Antibody Fv design against a MORN repeat-containing protein from Moraxella bovoculi

Target sequence: MLAGAVHAKELPERFNELIRTDEGCYLNNSFPKPKETASWTGGCVDGWADGFGVMRWHSDGVLTETYVGEYKKGRINGVGQYTW

Starting Fv, with the heavy and light chains each numbered sequentially: VH: QVQLLESGGKLVKPGGSLRLSCAASGFTLILYKAIWIRQAPGKGLEWISYISHYSVTIIYADSLMGRFTISRDNAKNSLYLQMNSLRTEDTAVYYCARKPGGRYWLPEDEKGLDHWGQGTLVTVSS VL: DIVMTQSPLSLPVTPGEPASISCRSSQSVEDYADITRLEWYLQKPGQSPQLLIYLASNRASGVPDRFSGSGSGTDFTLKISRVEAEDAGVYYCMQGLQRPNTFGGGTKVEIK

This is the structural model for those sequences.
């Protein structure tokens, strides 16, 4: 197999503000917060958060946001719900 | 009535320091990324510094050579630029601008620098 | 840094005639998701710059439909279908892909 998954870490970090989830998937993080982490229950396609799932954000260890919905290529897609 | 208003530009001698302010009104600055841009007299636009919403990401143009510091005070709805070791080539009108974007914005809604201030003139001369 | 090159430097235009401004980047300004991070700004005489076009082809709020942007990869064009007197000023492209973001050198549109 000559083609492989393209992971977000293979892109220069200066192109976009990116964050890597605890599971190792990348997504666009255009609102970065101090000491921020993210966890994602959905898929990881070509290194990007993808499909339906739950994204949970923590800042300095405190849960700050929950998104239930779809991601595509590391960005929100379609219908979803936010809890904060 | 979205407004950005720069202040603090004046004549300073080379080697001096100056702090510029940018007051936001009619919107909440924390919802936006913020940028300083400058324009030397008769010249084009130069992007010089960027700060994200919570100051987590801060970027400077290499031309500043570490002499400037961007900051924001979201409680005061204000953006600042501390300029040190000023040189004659720093003479310019300094603009602040905002950039929309956020965690839950669709990609097509990530617009450019949609509002700019009026600018404040900094003159660095003996 | 991505270098942005504009042409022409100066563009005298008769009112009512079309205008076309070129912007070329030293490398692609398309991001991972194939979104083109290219913007156009107009600085009218004595004014701050204003956003005209974002994402290469989207008009900003309040921008007349005589303005259109096109292009992809490294080659971009701003067109004005019928130039009006208030369109005079300096037009800048800017890439928003990499920080520091970089502007083109500007194209001065003059009404004859």
């Amino acid at each position: 197999m000559l083609a492989g998954a393209v992971h977000a870490k293979e892109l220069p970090e200066r192109f976009n503000e990116l964050i890597r989830t605890d599971e190792g998937c990348y997504l666009n993080n255009s609102f970065p917060k101090p000491k921020e982490t993210a966890s994602w229950t959905g898929g990881c396609v070509d290194g990007w958060a993808d499909g339906f799932g739950v994204m949970r954000w923590h800042s300095d260890g405190v849960l700050t946001e929950t998104y239930v919905g779809e991601y595509k290529k590391g960005r929100i897609n379609g219908v979803g719900q936010y809890t904060w | 009535q979205v407004q950005l208003l720069e202040s603090g530009g004046k004549l300073v001698k080379p080697g001096g320091s100056l702090r510029l302010s940018c007051a936001a009104s009619g919107f909440t600055l924390i919802l936006y990324k913020a940028i300083w841009i400058r324009q030397a007299p008769g010249k084009g636009l130069e992007w010089i510094s960027y700060i994200s919403h919570y100051s987590v990401t801060i970027i400077y143009a290499d031309s500043l050579m570490g002499r400037f510091t961007i900051s924001r005070d979201n409680a005061k709805n204000s953006l600042y630029l501390q300029m040190n070791s000023l040189r004659t080539e720093d003479t310019a009108v300094y603009y602040c601008a905002r950039k929309p974007g956020g965690r839950y914005w669709l990609p097509e809604d990530e617009k450019g620098l949609d509002h700019w201030g009026q600018g404040t003139l900094v003159t660095v001369s003996s | 840094d991505i270098v942005m090159t504009q042409s022409p430097l100066s563009l005298p235009v008769t009112p009512g005639e079309p205008a076309s401004i070129s912007c070329r980047s030293s490398q692609s300004v398309e991001d991972y998701a194939d979104i083109t991070r290219l913007e156009w700004y107009l600085q009218k005489p004595g004014q701050s710059p204003q956003l005209l076009i974002y994402l290469a082809s989207n008009r900003a709020s309040g921008v007349p439909d005589r303005f259109s942007g096109s292009g992809s990869g490294t080659d971009f064009t701003l067109k004005i279908s019928r130039v009006e007197a208030e369109d005079a000023g300096v037009y800048y492209c800017m890439q928003g892909l990499q920080r520091p973001n970089t502007f083109g050198g500007g194209t001065k549109v003059e009404i004859k």

All structures and binding effects here are predictions, not measurements, and may be mistaken.

Step 1. Heavy G102→R, in CDR-H3, made predicted binding stronger. Glycine had hydrogen-bonded to target S30 through its backbone, and arginine kept that bond without adding a side-chain contact. Next to it, heavy Y104 gained packing on target W84 but lost its hydrogen bond to target E65, and heavy K33 came off target S30. Replacing a flexible glycine may have steadied the loop, though the contacts gave no clear explanation. This design became the template.

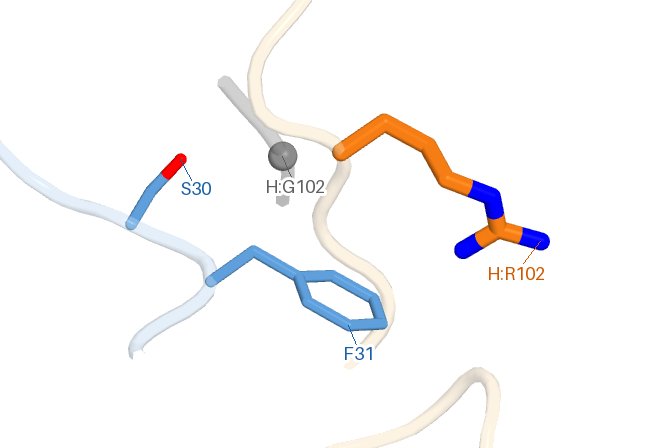
Heavy G102→R beside target S30 and F31, with the old side chain in gray, the new one in orange and the target residues in blue. Throughout, dashed lines are the polar contacts of just the one model drawn; the text counts only contacts that most of the models share.

Step 2. With heavy R103→L, in CDR-H3, predicted affinity decreased sharply. Arginine had formed salt bridges with target E36 and E65, hydrogen-bonded to N29 and packed on W57, despite lying near the like charge of target K33. The variant could not be placed reliably on the target. Leucine has neither charge nor side-chain hydrogen-bond donors, so it probably left this acidic site unsatisfied. The template kept R103.

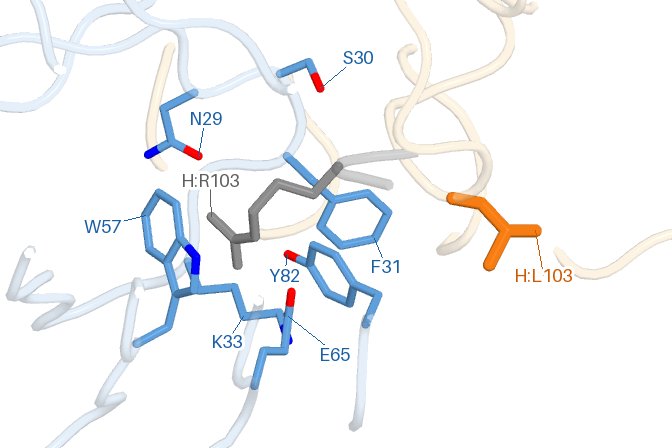
Heavy R103→L laid onto the earlier design's pose, with target N29, K33, W57 and E65 among the residues shown.

Step 3. Heavy R102→Y left the modelled interaction about the same. Tyrosine preserved the backbone hydrogen bond to target S30 and added packing on F31, while light Q98 lost touch with target F15. Since such different side chains performed alike, the positive charge at heavy 102 seemed unnecessary. R102 stayed.

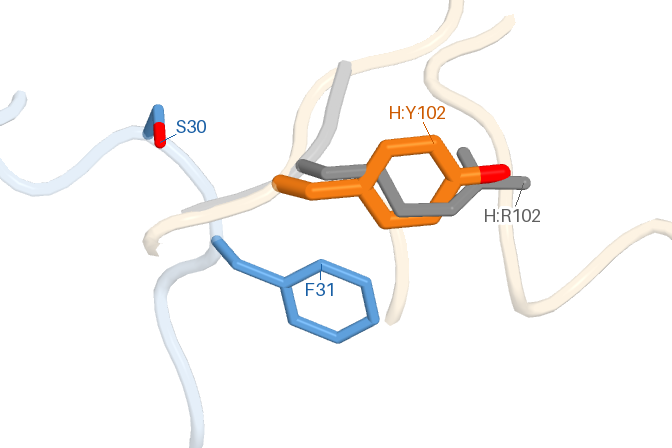
Heavy R102→Y near target S30 and F31.

Step 4. Predicted binding was much weaker with heavy R103→F. The ring packed on target F31, but the salt bridges to E36 and E65, the hydrogen bond to N29 and the packing on W57 were gone. Heavy T57 also lost hold of target E17. An aromatic contact was apparently a poor exchange for a charged group that could reach the glutamates, and the substitution was dropped.

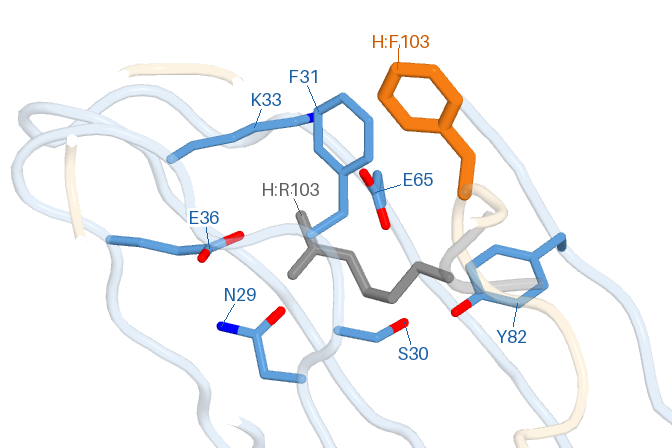
Heavy R103→F among target N29, F31, E36 and E65.

Step 5. Light L97→F, in CDR-L3, produced essentially no change in predicted affinity. Leucine had packed on F15 in a target helix, whereas phenylalanine only grazed target R14. Light Q98 lost its contact with F15 too, suggesting that this hydrophobic patch contributed little. The template was unchanged.

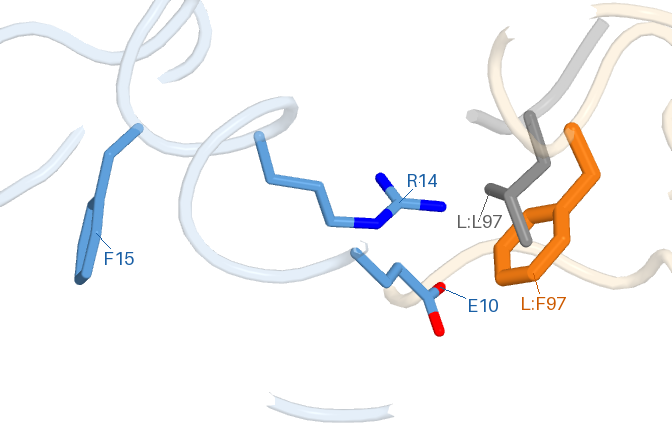
Light L97→F with target E10, R14 and F15.

Step 6. The modelled interaction got weaker with heavy Y50→G/Y54→W, both in CDR-H2. Glycine removed the hydrogen bond from Y50 to target E17. Tryptophan still lay against target K33 and P34, but missed F31, which Y54 had covered. Heavy T57 lost its bond to E17 and heavy R102 its bond to target S30, although heavy K33 and R103 gained some packing. The lost hydrogen bonds were a plausible cause, but the two substitutions could not be judged separately. Neither was kept.

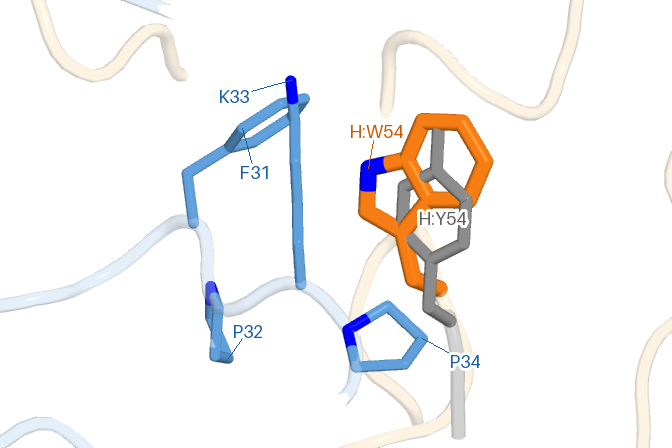
Heavy Y54→W beside target F31, P32, K33 and P34.

Step 7. Heavy Y104→V, in CDR-H3, decreased predicted affinity. Tyrosine had packed on both Y82 and W84 of the target, and the shorter valine reached only Y82. Further along the loop, heavy L106 and P107 came away from target I76 and R75. The large ring probably both covered the aromatic patch and helped seat the rest of CDR-H3. Y104 was retained.

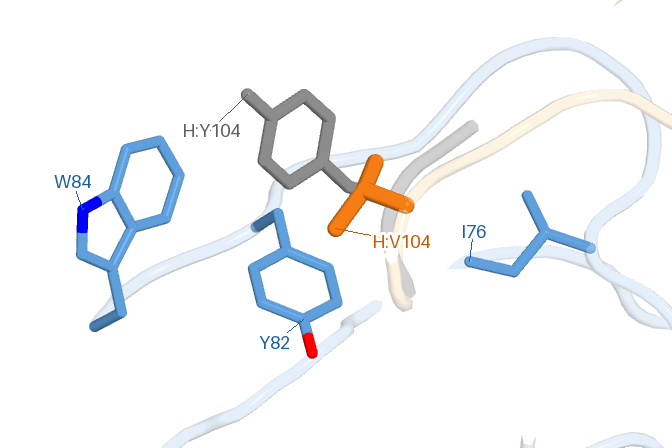
Heavy Y104→V with target I76, Y82 and W84.

Step 8. After heavy R103→Q, predicted binding was weaker. Glutamine preserved the hydrogen bond to target N29 and the packing on W57, but its neutral amide could not form salt bridges with E36 and E65. Heavy T57 and R102 also lost their bonds to target E17 and S30. The decline was smaller than with leucine or phenylalanine, suggesting that a polar side chain met part of this site's needs. The template stood.

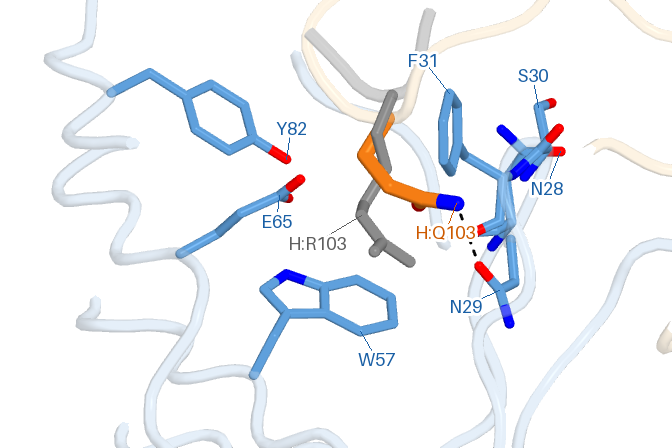
Heavy R103→Q with target N29, W57 and E65 among the surrounding residues.

Step 9. Heavy Y54→S/light L97→P weakened the modelled interaction. In CDR-H2, serine traded the tyrosine's packing on target F31, K33 and P34 for a hydrogen bond to the P32 backbone. In CDR-L3, proline only brushed target R14 and F15. Light Y32 gained contacts with target F15 and N28, but heavy T57 and R102 lost theirs with target E17 and S30. Uncovering the target's proline-rich loop may have been costly, though neither substitution was isolated. Both were discarded.

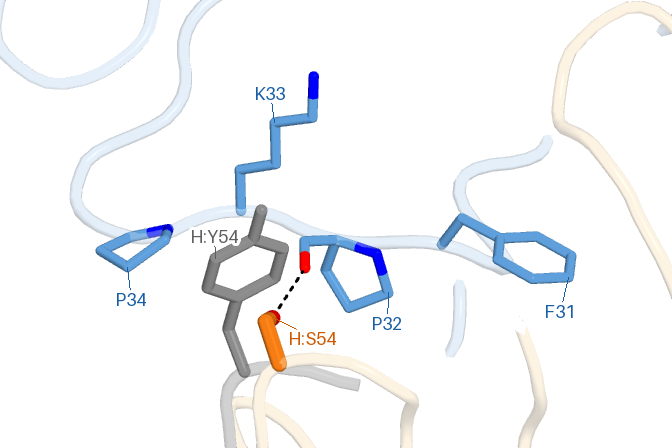
Heavy Y54→S next to target F31, P32, K33 and P34.

Step 10. Heavy S52→L, in CDR-H2, brought a large decrease in predicted affinity. The small serine had rested against target P32. With leucine, no dependable binding arrangement emerged, so new contacts could not be assessed. A likely reading was that the space beside the proline could not take a bulky side chain. S52 remained.

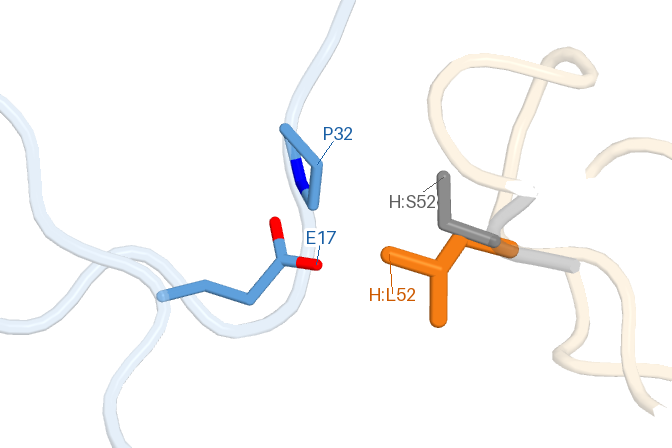
Heavy S52→L with target E17 and P32.

Step 11. With light Y32→Q, in CDR-L1, the modelled interaction got stronger. Tyrosine had spread across target L11, N16, W48, K73 and R75, hydrogen-bonding to R75. Glutamine kept the packing on W48 and K73 and formed hydrogen bonds to N28 and the K73 backbone. Light A33 settled against target R75, and heavy K33 returned to target S30. The flexible amide, able to both donate and accept hydrogen bonds, seemed to suit this partly polar surface better than a broad ring. This became the new template.

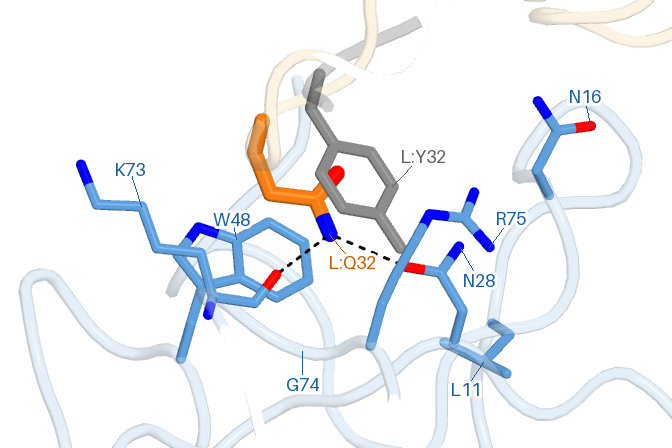
Light Y32→Q with target N28, W48, K73 and R75 among the nearby residues.

Step 12. Predicted binding was about the same after light A33→K, in CDR-L1. Alanine had touched target K73 and R75. Lysine packed on K72, R75 and N77 and hydrogen-bonded to N77 and the I76 backbone, while heavy K33 lost its packing on target S30. Adding positive charge beside an already basic loop may have offset the new bonds. A33 was kept.

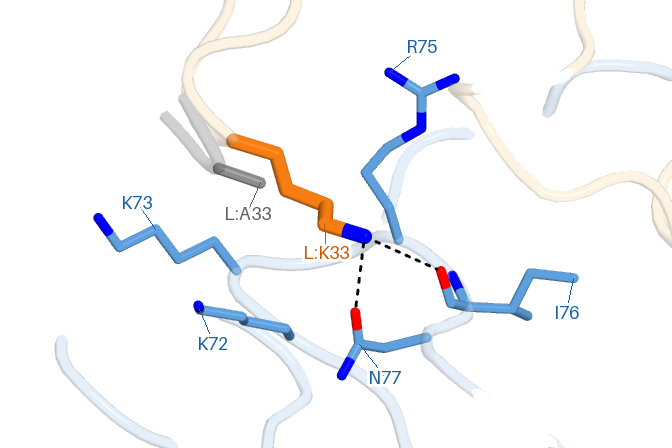
Light A33→K along target K72, K73, R75, I76 and N77.

Step 13. Heavy I30→L, in CDR-H1, had no clear effect on predicted affinity. Both isomers made only glancing contact with target F31, as befits a position at the edge of the interface. Light L97 gained packing on target F15 without apparent benefit. The template did not change.

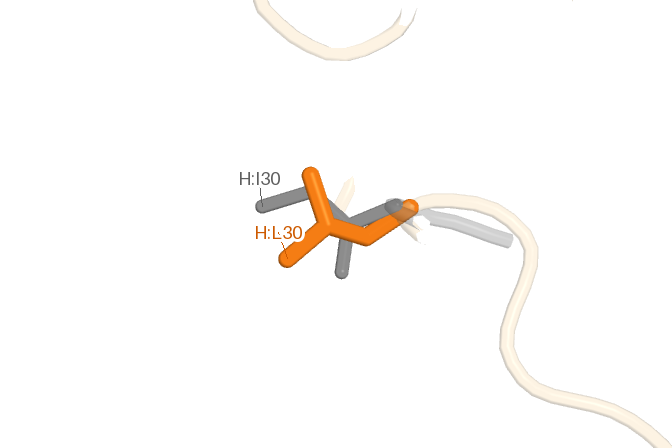
Heavy I30→L, with no target residue close enough to be drawn.

Step 14. For heavy I30→T, the modelled interaction was essentially unchanged. The smaller, polar threonine skimmed target F31 as isoleucine had, and no other contacts shifted. Hydrophobicity therefore seemed to matter little here, and I30 stayed.

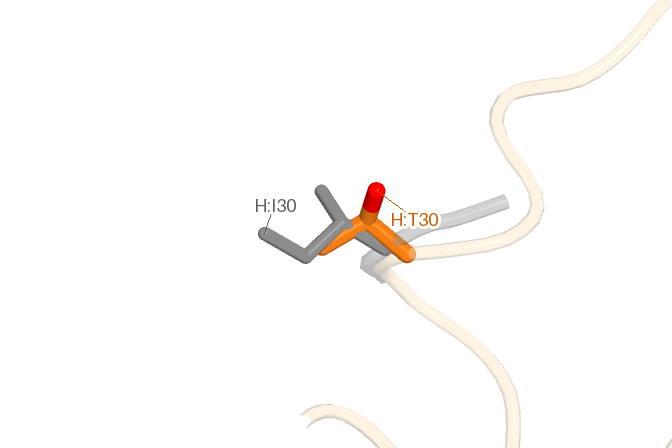
Heavy I30→T, shown without target residues because none lies near enough.

Step 15. Heavy S52→Y made predicted binding much weaker. Tyrosine still touched target P32 and added packing and a hydrogen bond to E17. However, heavy Y50 lost its own hold on E17, and heavy K33 lost its bond to the target S30 backbone. A new bond from heavy R103 to target Y82 did not compensate. Together with the leucine result, this suggested that bulk at heavy 52 crowded the interface even when it made contacts of its own. The substitution was rejected.

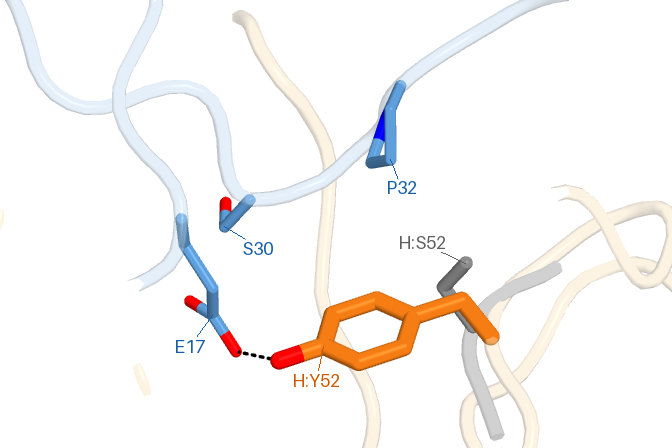
Heavy S52→Y near target E17, S30 and P32.

Step 16. Predicted affinity increased with heavy H53→Q/G101→S. In CDR-H2, glutamine kept the histidine's packing on target F31 and added a hydrogen bond to the S30 backbone. In CDR-H3, where glycine had scarcely reached F31, serine also bonded to that backbone. Heavy R102 lost some packing on F31. Polar groups converging on the target loop's main chain probably helped secure it, though the gain could not be assigned to either substitution. Both entered the template.

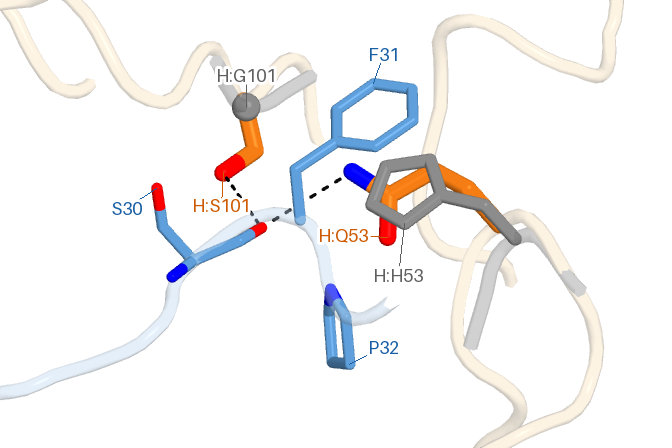
Heavy H53→Q/G101→S around target S30, F31 and P32.

Step 17. With heavy R103→K/Y104→E, the modelled interaction got weaker. Lysine kept the salt bridges to target E36 and E65, the bond to the F31 backbone and the packing on W57, but lost the hydrogen bond to N29. Glutamate still touched target Y82 and W84, now with a charged group in place of a ring. Either lysine's more limited hydrogen bonding or an acid on the aromatic patch could have been responsible. Neither substitution was carried forward.

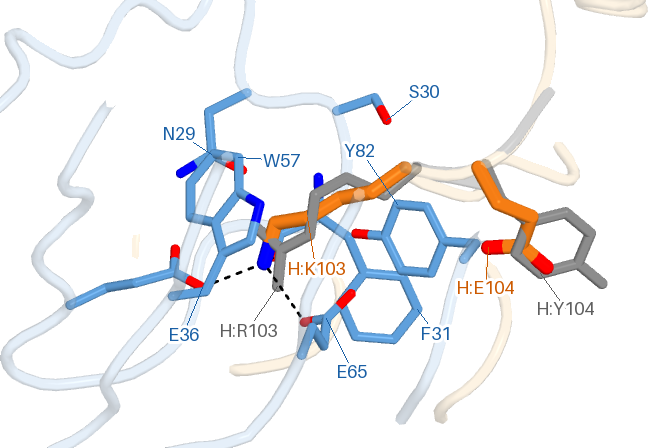
Heavy R103→K/Y104→E with target N29, F31, E36, W57, E65 and Y82.

Step 18. Light A33→Y left predicted binding roughly level. Where alanine had packed on target R75, tyrosine also covered K73 and hydrogen-bonded to N28 and the K73 backbone. Hydrogen bonds appeared elsewhere too, including one from the heavy W105 backbone to R75. Yet light Q32 lost its bond to N28, and light D31 its salt bridge with R75, so the gains and losses seemed to cancel. The template kept A33.

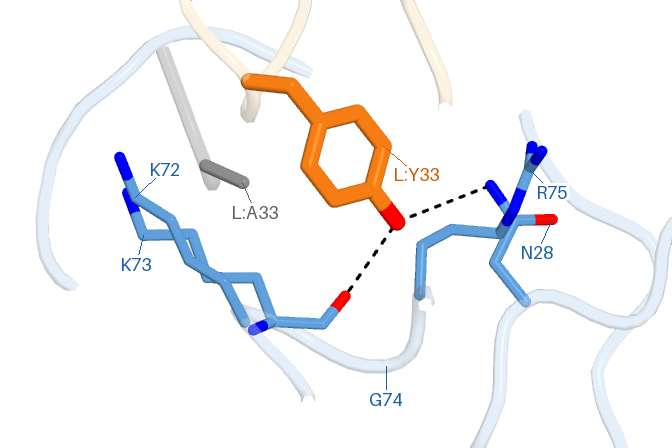
Light A33→Y beside target N28, K73 and R75.

The best design was the template from step 16, carrying heavy H53→Q/G101→S/G102→R and light Y32→Q. Its predicted binding was much stronger than that of the starting Fv, and its interface was modelled with confidence.

Final sequence: VH: QVQLLESGGKLVKPGGSLRLSCAASGFTLILYKAIWIRQAPGKGLEWISYISQYSVTIIYADSLMGRFTISRDNAKNSLYLQMNSLRTEDTAVYYCARKPSRRYWLPEDEKGLDHWGQGTLVTVSS VL: DIVMTQSPLSLPVTPGEPASISCRSSQSVEDQADITRLEWYLQKPGQSPQLLIYLASNRASGVPDRFSGSGSGTDFTLKISRVEAEDAGVYYCMQGLQRPNTFGGGTKVEIK

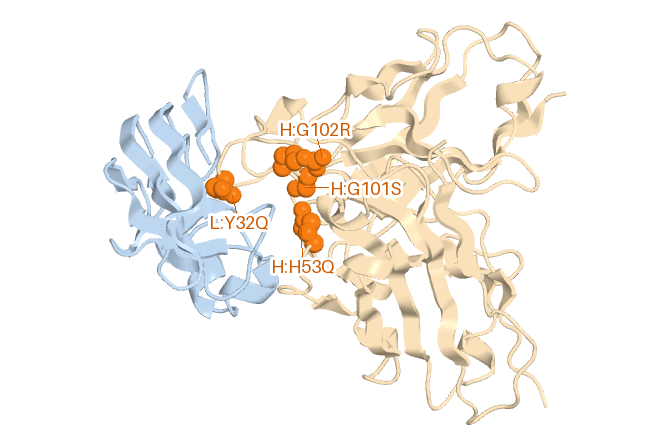
The whole final complex, with the target in pale blue, the binder in pale orange and the side chains that differ from the start as orange spheres.

The predictions favored a binder anchored by CDR-H3. Arginine at heavy 103 paired with target E36 and E65 while bonding to N29 and the F31 backbone. Hydrophobic replacements sharply decreased predicted affinity, and glutamine also fell short; lysine was tried only in a pair. Beside it, tyrosine at heavy 104 covered target Y82 and W84, and was preferred to a smaller valine.

Along the target loop from S30 to P34, the models favored backbone hydrogen bonds and a close fit. Heavy Q53 and S101, adopted together, bonded to the S30 backbone. Heavy 102 bonded through its own main chain and accepted arginine or tyrosine, with arginine preferred to glycine. Heavy 52 needed to stay small against target P32. Heavy Y54 covered the loop and heavy Y50 helped hold target E17, although both were changed only in pairs.

On the light chain, the predictions favored glutamine over tyrosine at 32, where it bonded to target N28 and the K73 backbone. Single substitutions at light 33, light 97 and heavy 30 made little difference. The changes to avoid, by these predictions, were bulk at heavy 52, loss of the charge at heavy 103 and loss of the ring at heavy 104.